The target is a bacterial DUF2726 domain-containing protein, or possibly one domain of it.

Target sequence: MSEYDSENLMYALIKDLLKNEAFSKLDVISQQPLNSLICNFHKLSDEEAAYAKNPLTHIDFLIFSTIDKSPMLAIEVDGYAYHNDNIKQSQRDKLKDSVLEKYNIPLIRFSTTGSMEKEKLEKRLMELI

Starting 83-residue minibinder: SKEAELDRLQQRAARPIRAMQRKARTPEERQAVQRLIDFFYRGAAKDEVDQLLRDVHLEDPVIQRGLTEAGQTLIEIIELKAQ

The predicted pose of the binder on its target:
């Protein structure tokens, strides 16, 4: 399965989940540039800042509040990262995690698309609203 | 300015790389995309990029065009930095 197929499945899953009235004030955007979520870079190490400013650096999906546009939950699908056999990509994933944590943006990662992802995502969203 | 041109080239290179990353299916396609990503984050020597462009021939013409465009733009970035 290509990363394109995994992302399409996850997007459909998210859109279906957001039809629930509990999530009526939330929406999703795909391929959100990480630097768009950072108002200043002073919290970041030099390595983190260089990574976050790189135009390739993005979040697969961002669930946000439609009321004030605040980030609610970042969603990463690891099929996009070519598994564990790329050490450089694993290091970049760790940088992304650290940046999101420093800016208090919750993150959930999925290794593949399956039936449990929707339940896990729904549970996580209910905790954050 | 040199910095403004580098920024423009980096933005231009990123677009085809992201498009390829999303569409790659075969192991060969995925590996070519990963090499471009690694070059873009860490930098590369011009001959490494030239070798990639010379040696990698992908069956999907859309992905192949993306590889060529991204690689050529990376060479422009490398050459500009060397000035």
């Amino acid at each position: 399965m290509s990363e394109y197929d995994s992302e399409n499945l996850m997007y459909a899953l998210i859109k279906d989940l957001l039809k629930n009235e509990a999530f009526s004030k939330l929406d999703v955007i795909s391929q959100q540039p990480l630097n768009s979520l950072i108002c200043n870079f002073h919290k970041l190490s030099d390595e983190e800042a260089a990574y976050a400013k790189n135009p390739l650096t993005h979040i697969d999906f961002l669930i946000f509040s439609t009321i004030d546009k605040s980030p609610m939950l970042a969603i990463e699908v690891d099929g996009y990262a070519y598994h564990n056999d790329n050490i450089k990509q694993s290091q970049r994933d760790k940088l992304k995690d650290s940046v999101l944590e420093k800016y208090n943006i919750p993150l959930i990662r999925f290794s593949t698309t399956g039936s449990m992802e929707k339940e896990k995502l729904e549970k996580r969203l209910m905790e954050l609203i | 300015s040199k910095e403004a041109e580098l920024d423009r080239l980096q933005q231009r290179a990123a677009r085809p790389i992201r498009a390829m990353q999303r569409k790659a299916r075969t192991p060969e396609e995925r590996q070519a995309v990963q090499r471009l990503i690694d070059f873009f984050y860490r930098g590369a020597a011009k001959d490494e990029v030239d070798q990639l462009l010379r040696d990698v021939h992908l069956e999907d013409p859309v992905i192949q065009r993306g590889l060529t465009e991204a690689g050529q733009t990376l060479i422009e970035i490398i050459e500009l930095k060397a000035q």

The site centres on a target loop running from Asn54 to His58. It also takes in the N-terminal stretch, with acidic Glu3 and Glu7, and a helix bearing basic Lys88 and Arg92. The binder faces it with its first two helices.

Every structure and effect here comes from a computed assessment of the interface, not from measurement. Each candidate is compared with the parent sequence, the best design so far.

## Candidate 1

Binder Tyr41, in helix 2, lies against target Tyr51, Asn54, Leu56 and Arg92 and hydrogen-bonds to Thr57. Does Tyr41Met outperform the parent sequence?

Prediction: No, it underperforms badly. No reliable bound arrangement emerges, which suggests that the ring, its hydroxyl or both help anchor the binder.

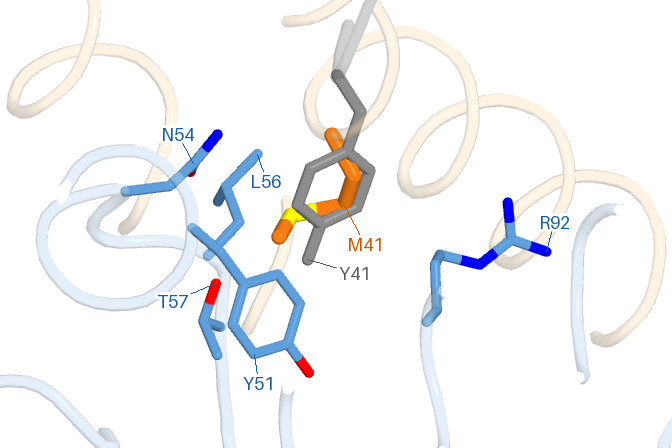
Tyr41Met, with the old side chain gray, the new one orange, and target Tyr51, Asn54, Leu56, Thr57 and Arg92 blue. These views use one predicted model apiece and draw its polar contacts as dashes; the text goes by what most predictions agree on, which may be fewer bonds.

## Candidate 2

In helix 1, binder Gln11 grazes target Pro55 and Ile17 touches Leu56. In helix 2, Asp38 pairs with target Arg92, and Phe40 covers Asn54 through Leu56. Do Gln11Arg, Ile17Trp, Asp38Ser and Phe40Arg undermine this fit?

Prediction: Yes, severely. The binder cannot be placed with confidence. Losing a salt bridge and disturbing nonpolar contacts could both matter, but no single replacement can be blamed.

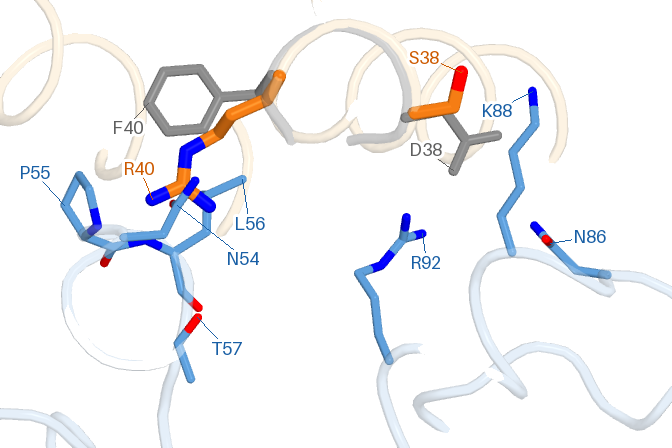
Phe40Arg and Asp38Ser, overlaid on the parent's pose, near target Pro55, Leu56, Lys88 and Arg92.

## Candidate 3

Binder Arg22, in helix 1, forms a salt bridge with target Glu7 and a backbone-to-backbone hydrogen bond with Tyr4. Does Arg22Tyr reduce binding?

Prediction: Yes, modelled binding falls sharply. The pose is uncertain, but tyrosine cannot supply a positive charge for Glu7, a plausible cause.

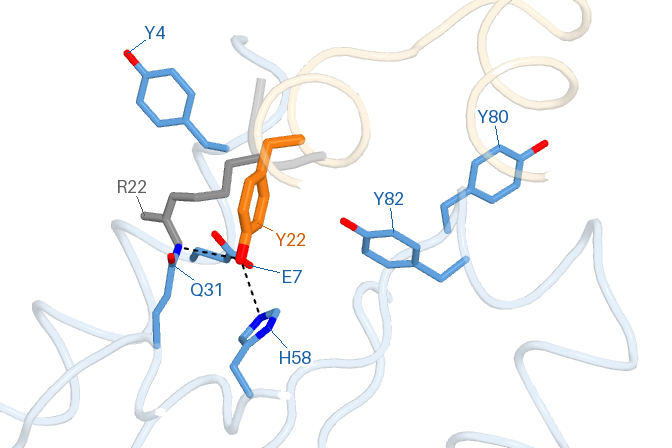
Arg22Tyr near target Tyr4, Glu7 and Tyr80.

## Candidate 4

Binder Arg42, in helix 2, sits close to target Lys88. Is the Arg42Asp variant a stronger binder?

Prediction: Yes, it is expected to be far stronger. Aspartate forms salt bridges with target Lys88 and Arg92, probably turning repulsion between like charges into attraction. Binder Arg30 also gains a hydrogen bond to the backbone of target Met1. This becomes the parent sequence.

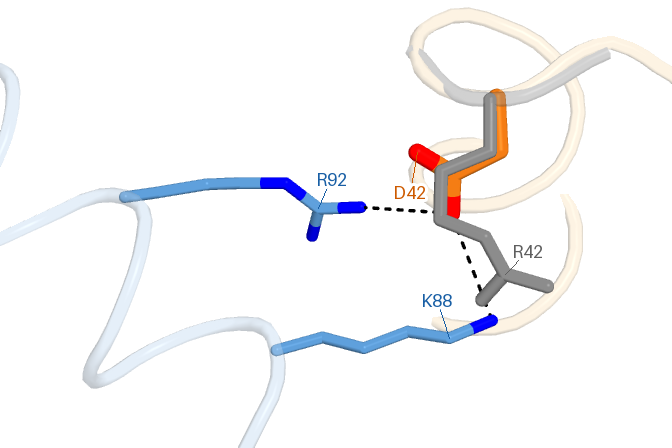
Arg42Asp beside target Lys88 and Arg92.

## Candidate 5

Binder Arg25, in a loop, contacts target Ser2 and Asp5, while Arg30 in helix 2 meets Met1 and Tyr82. Binder Asp38 and Tyr41 engage the basic helix and central loop. Would we anticipate weaker binding from Arg25Tyr, Arg30Leu, Asp38Ser and Tyr41Asp together?

Prediction: Yes, much weaker binding is anticipated, with no dependable pose. Losing Tyr41 might be enough, although its share cannot be separated here.

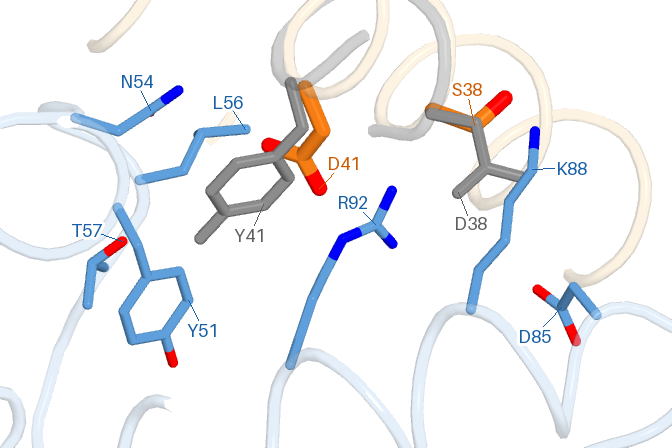
Tyr41Asp and Asp38Ser, overlaid on the parent's pose, near target Tyr51, Thr57, Lys88 and Arg92.

## Candidate 6

Binder Ile63, in helix 4, has no lasting contact with the target. So, Ile63Met: good idea or bad?

Prediction: Neither, really; computed binding holds steady. Methionine makes no lasting contact either, which probably explains the tie. Ile63 stays.

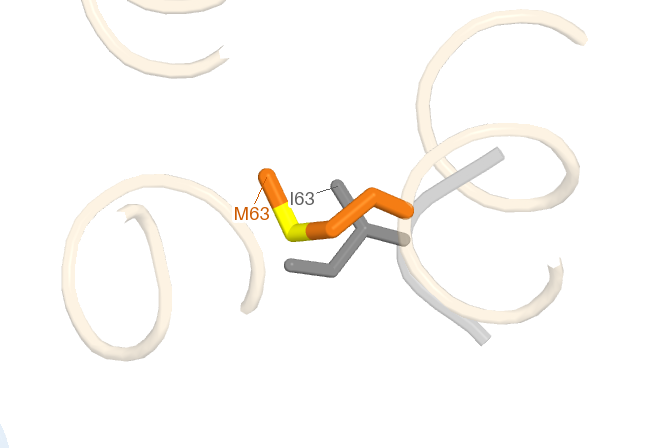
Ile63Met, with no target residue near enough to draw.

## Candidate 7

Binder Tyr41 retains its packing and its hydrogen bonds to target Thr57. With Asp42 now next door, does Tyr41Met outperform the parent sequence?

Prediction: No, it falls far short. Methionine still reaches target Tyr51, Asn54, Leu56 and Arg92, but the bonds to Thr57 disappear. Touching the same neighbours is apparently not enough.

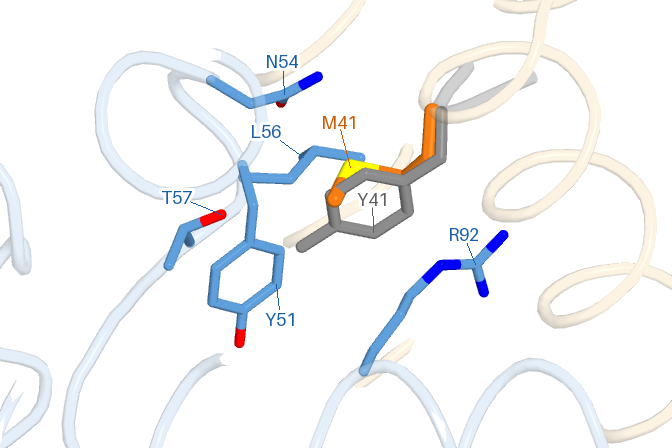
Tyr41Met among target Tyr51, Asn54, Leu56, Thr57 and Arg92.

## Candidate 8

Binder Asp42 pairs with both target Lys88 and Arg92. Does Asp42Glu undermine what the parent sequence does well?

Prediction: No, it keeps pace. The longer glutamate keeps the Arg92 salt bridge and rests against Lys88, so charge seems to matter more than length. Asp42 stays.

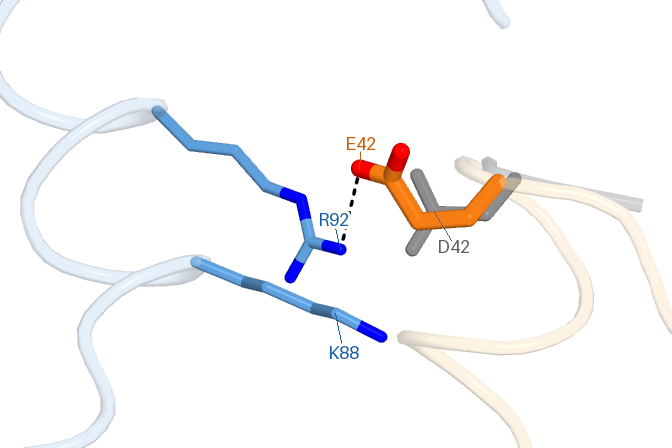
Asp42Glu beside target Lys88 and Arg92.

## Candidate 9

Binder Tyr41 sets an aromatic ring against the target's central loop and bonds to Thr57. Does Tyr41Trp reduce binding?

Prediction: Yes, predicted binding drops steeply. Tryptophan touches target Tyr51, Asn54 and Arg92 but loses Leu56 and the Thr57 bonds. Its larger ring system probably cannot reproduce tyrosine's geometry.

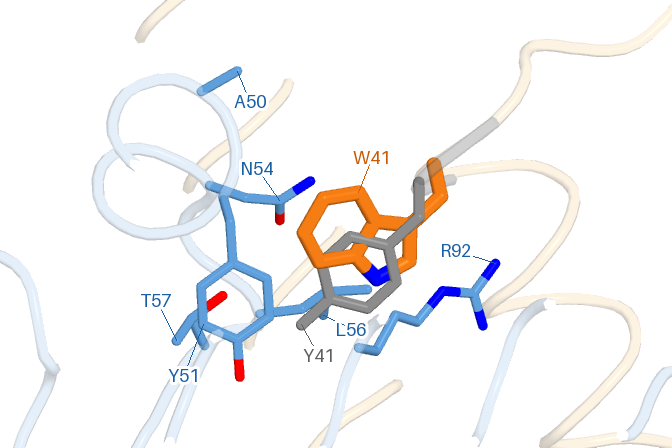
Tyr41Trp among target Tyr51, Asn54, Leu56, Thr57 and Arg92.

## Candidate 10

Binder Phe40 lies over target Asn54, Pro55 and Leu56. Is the Phe40His variant a stronger binder?

Prediction: Yes, it is modelled as stronger. Histidine keeps the Pro55 and Leu56 contacts and hydrogen-bonds to Asn54. A ring with polar nitrogens seems to suit this partly polar loop. His40 joins Asp42 in the parent sequence.

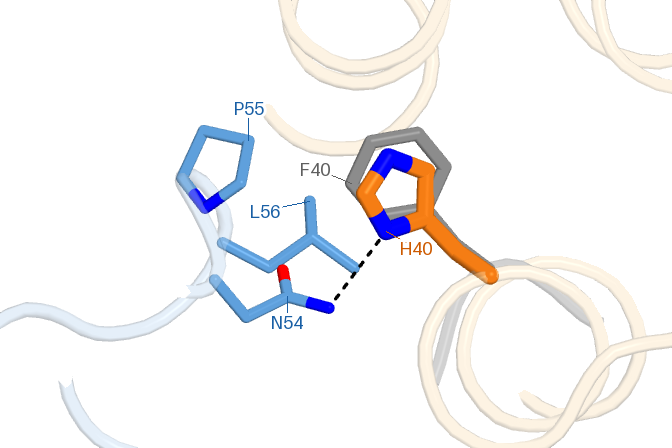
Phe40His against target Asn54, Pro55 and Leu56.

## Candidate 11

Binder Asp7, in helix 1, makes no consistent target contact. Is Asp7Leu a good idea or a bad one?

Prediction: Neither; expected binding is about the same. Leucine does not engage the target either, so its hydrophobic surface presumably adds little. Asp7 stays.

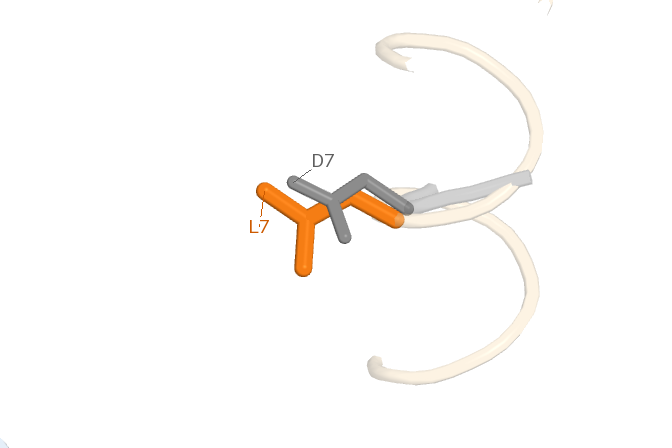
Asp7Leu, with no target residue close enough to show.

## Candidate 12

Binder Tyr41 still touches target Tyr51, Asn54, Leu56 and Arg92 and bonds to Thr57. Would we anticipate weaker binding from Tyr41Leu?

Prediction: Yes, far weaker binding is anticipated. Leucine keeps only Asn54 and Arg92. Elsewhere, binder Arg18 loses its hydrogen bond to target Gln31, and binder Arg22 loses its bonds to Tyr4 and Glu7. Tyrosine may therefore help seat the whole binder.

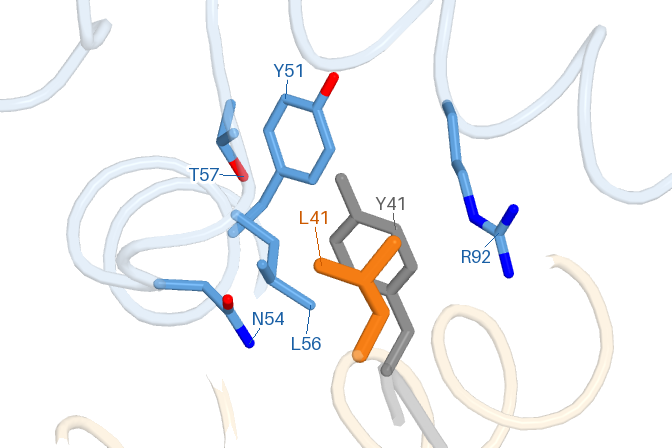
Tyr41Leu among target Tyr51, Asn54, Leu56, Thr57 and Arg92.

## Candidate 13

Binder Gln34, in helix 2, rests against target Asn86. Does Gln34Lys outperform the parent sequence?

Prediction: No, they perform alike. Lysine makes the same contact and forms no salt bridge, so its charge appears to go unused. Gln34 stays.

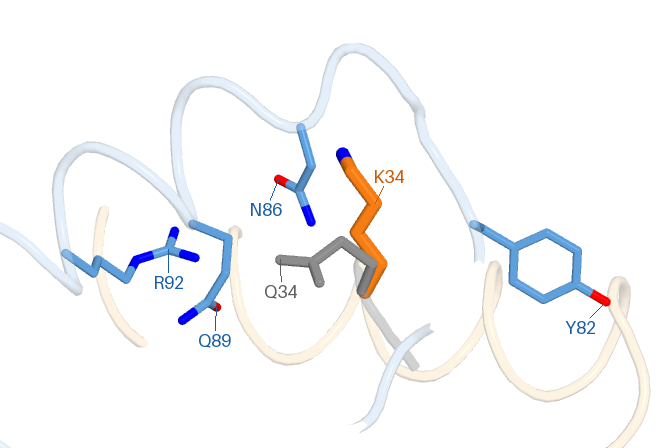
Gln34Lys near target Tyr82, Asn86, Gln89 and Arg92.

## Candidate 14

Binder Ile37, in helix 2, touches target Leu56. Does Ile37Phe undermine the parent sequence's fit?

Prediction: Yes, it does. Phenylalanine also touches Leu56, so the contacts do not explain the decline. Ile37 stays.

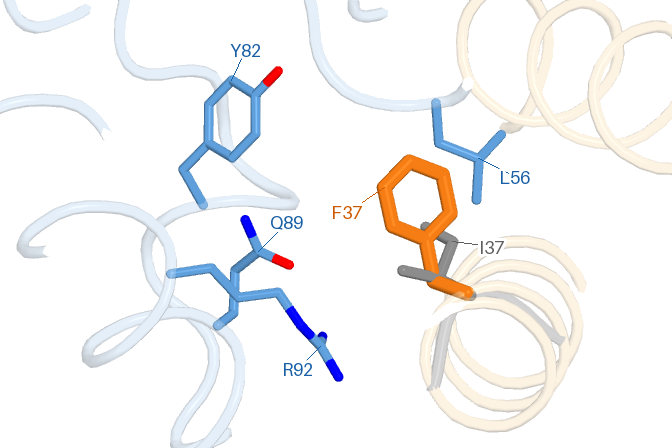
Ile37Phe near target Leu56, Tyr82, Gln89 and Arg92.

## Candidate 15

Binder Tyr41 combines ring packing with a hydrogen bond to target Thr57. Does Tyr41Gln reduce binding?

Prediction: Yes, computed binding is greatly reduced, and no trustworthy pose emerges. Glutamine can form hydrogen bonds, but probably lacks the reach and broad, rigid surface needed here.

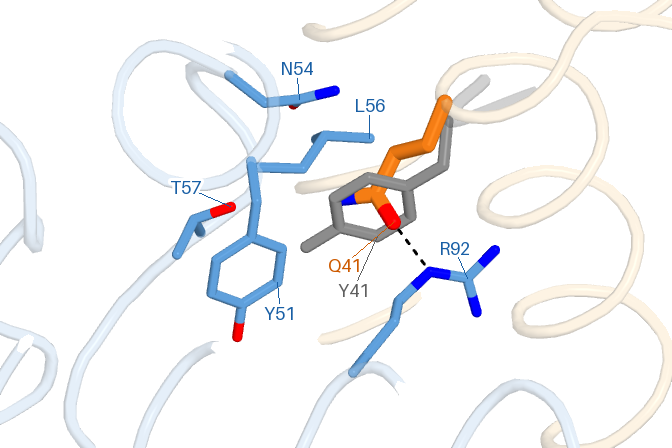
Tyr41Gln with target Tyr51, Asn54, Leu56, Thr57 and Arg92.

## Candidate 16

Binder Arg22 holds target Tyr4 and Glu7, Arg30 brushes Met1, His40 bonds to Asn54, and Asp42 pairs with Lys88 and Arg92. Do Arg22Phe, Arg30His, His40Gln and Asp42Ala make a stronger binder?

Prediction: No, it is predicted to be far weaker, and its placement is uncertain. Removing salt bridges in two parts of the site is a likely cause, though individual effects are unresolved.

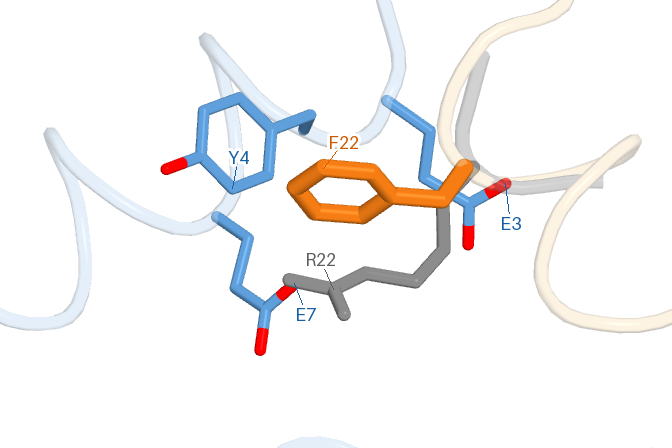
Arg22Phe, overlaid on the parent's pose, near target Glu3, Tyr4 and Glu7.

## Candidate 17

In helix 1, binder Gln10 grazes target Pro55, Gln11 leans on it, and Arg15 has no steady partner. Binder Gln34 touches target Asn86. Would we anticipate weaker binding from Gln10Lys, Gln11Lys, Arg15Lys and Gln34Gly?

Prediction: No, comparable binding is anticipated. The lysines roughly preserve the earlier contacts, while glycine gives up Asn86. That contact seems dispensable, unless the replacements offset one another. The parent sequence is unchanged.

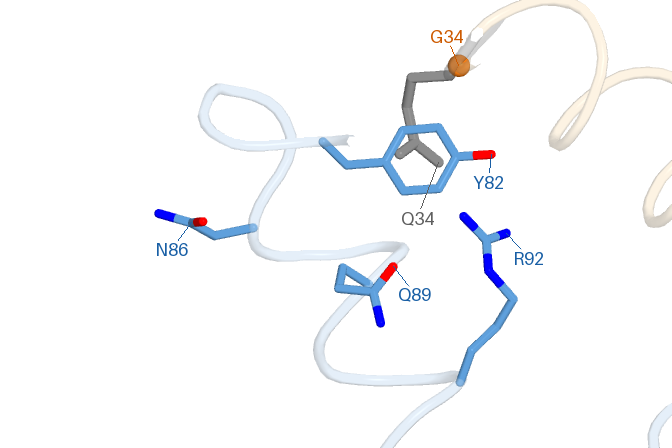
Gln34Gly near target Tyr82, Asn86, Gln89 and Arg92.

## Candidate 18

In helix 1, binder Gln11 touches target Pro55, while Gln21 and Lys23 just brush target Glu3 and Ser2, respectively. Binder Gln31, in helix 2, has no stable target contact. So, Gln11Lys, Gln21Lys, Lys23Arg and Gln31Ala: good idea or bad?

Prediction: Good idea; modelled affinity rises. Lys21 forms a salt bridge with target Glu3, while contacts at the other replaced positions stay as they were. Binder Arg22 gains a backbone hydrogen bond with Glu3, and binder Gln34 bonds to target Gln89. The new charge pair plausibly contributes, but it is never tested alone. All four replacements are kept.

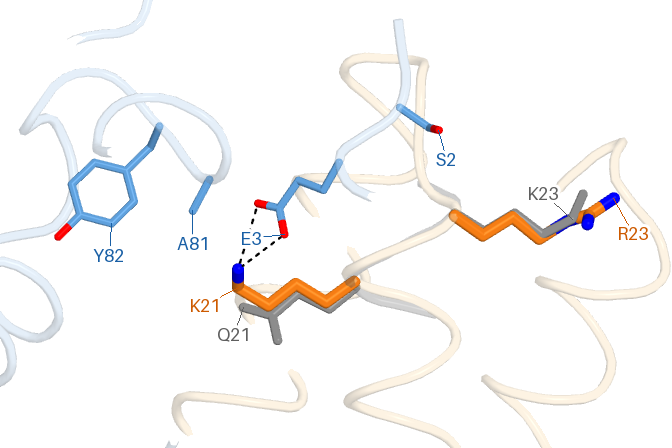
Gln21Lys and Lys23Arg near target Ser2, Glu3, Ala81 and Tyr82.

## The design and its site

Candidate 18 is the best overall, carrying Gln11Lys, Gln21Lys, Lys23Arg, Gln31Ala, Phe40His and Arg42Asp. It is predicted to bind far better than the start, with a confidently modelled interface.

Final sequence: SKEAELDRLQKRAARPIRAMKRRARTPEERAAVQRLIDFHYDGAAKDEVDQLLRDVHLEDPVIQRGLTEAGQTLIEIIELKAQ

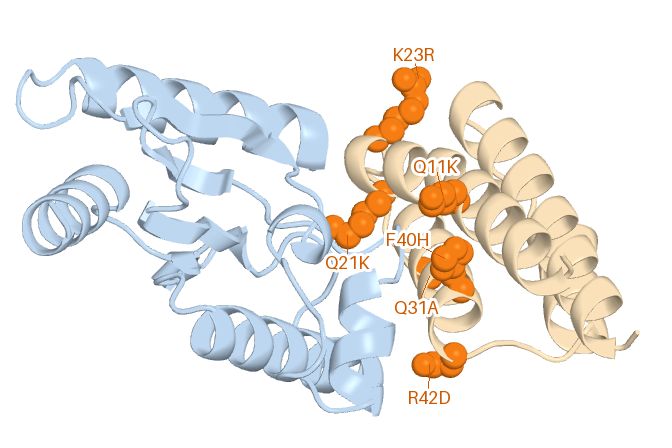
The whole final complex, with the target pale blue, the binder pale orange, and side chains that differ from the start as orange spheres.

What, then, does this target want? At its central loop, the predictions favor tyrosine at binder position 41, where it both packs broadly and bonds to target Thr57. Beside it, they prefer histidine to phenylalanine at position 40, apparently for its bond to target Asn54. Binder Ala14, Ile17 and Arg18 complete the packing around target Leu56, though none is varied alone.

Around that core, the predictions favor complementary charges. Binder Asp38 and either aspartate or glutamate at 42 face target Lys88 and Arg92, while binder Lys21 and Arg22 face target Glu3 and Glu7. Single replacements support positions 22 and 42; the case for 21 and 38 rests on contacts and grouped changes.

Binder positions 7, 34 and 63 tolerate the replacements tried. The predictions argue against arginine at 42, aromatic side chains at 22, phenylalanine at 37 and every tested substitute for Tyr41.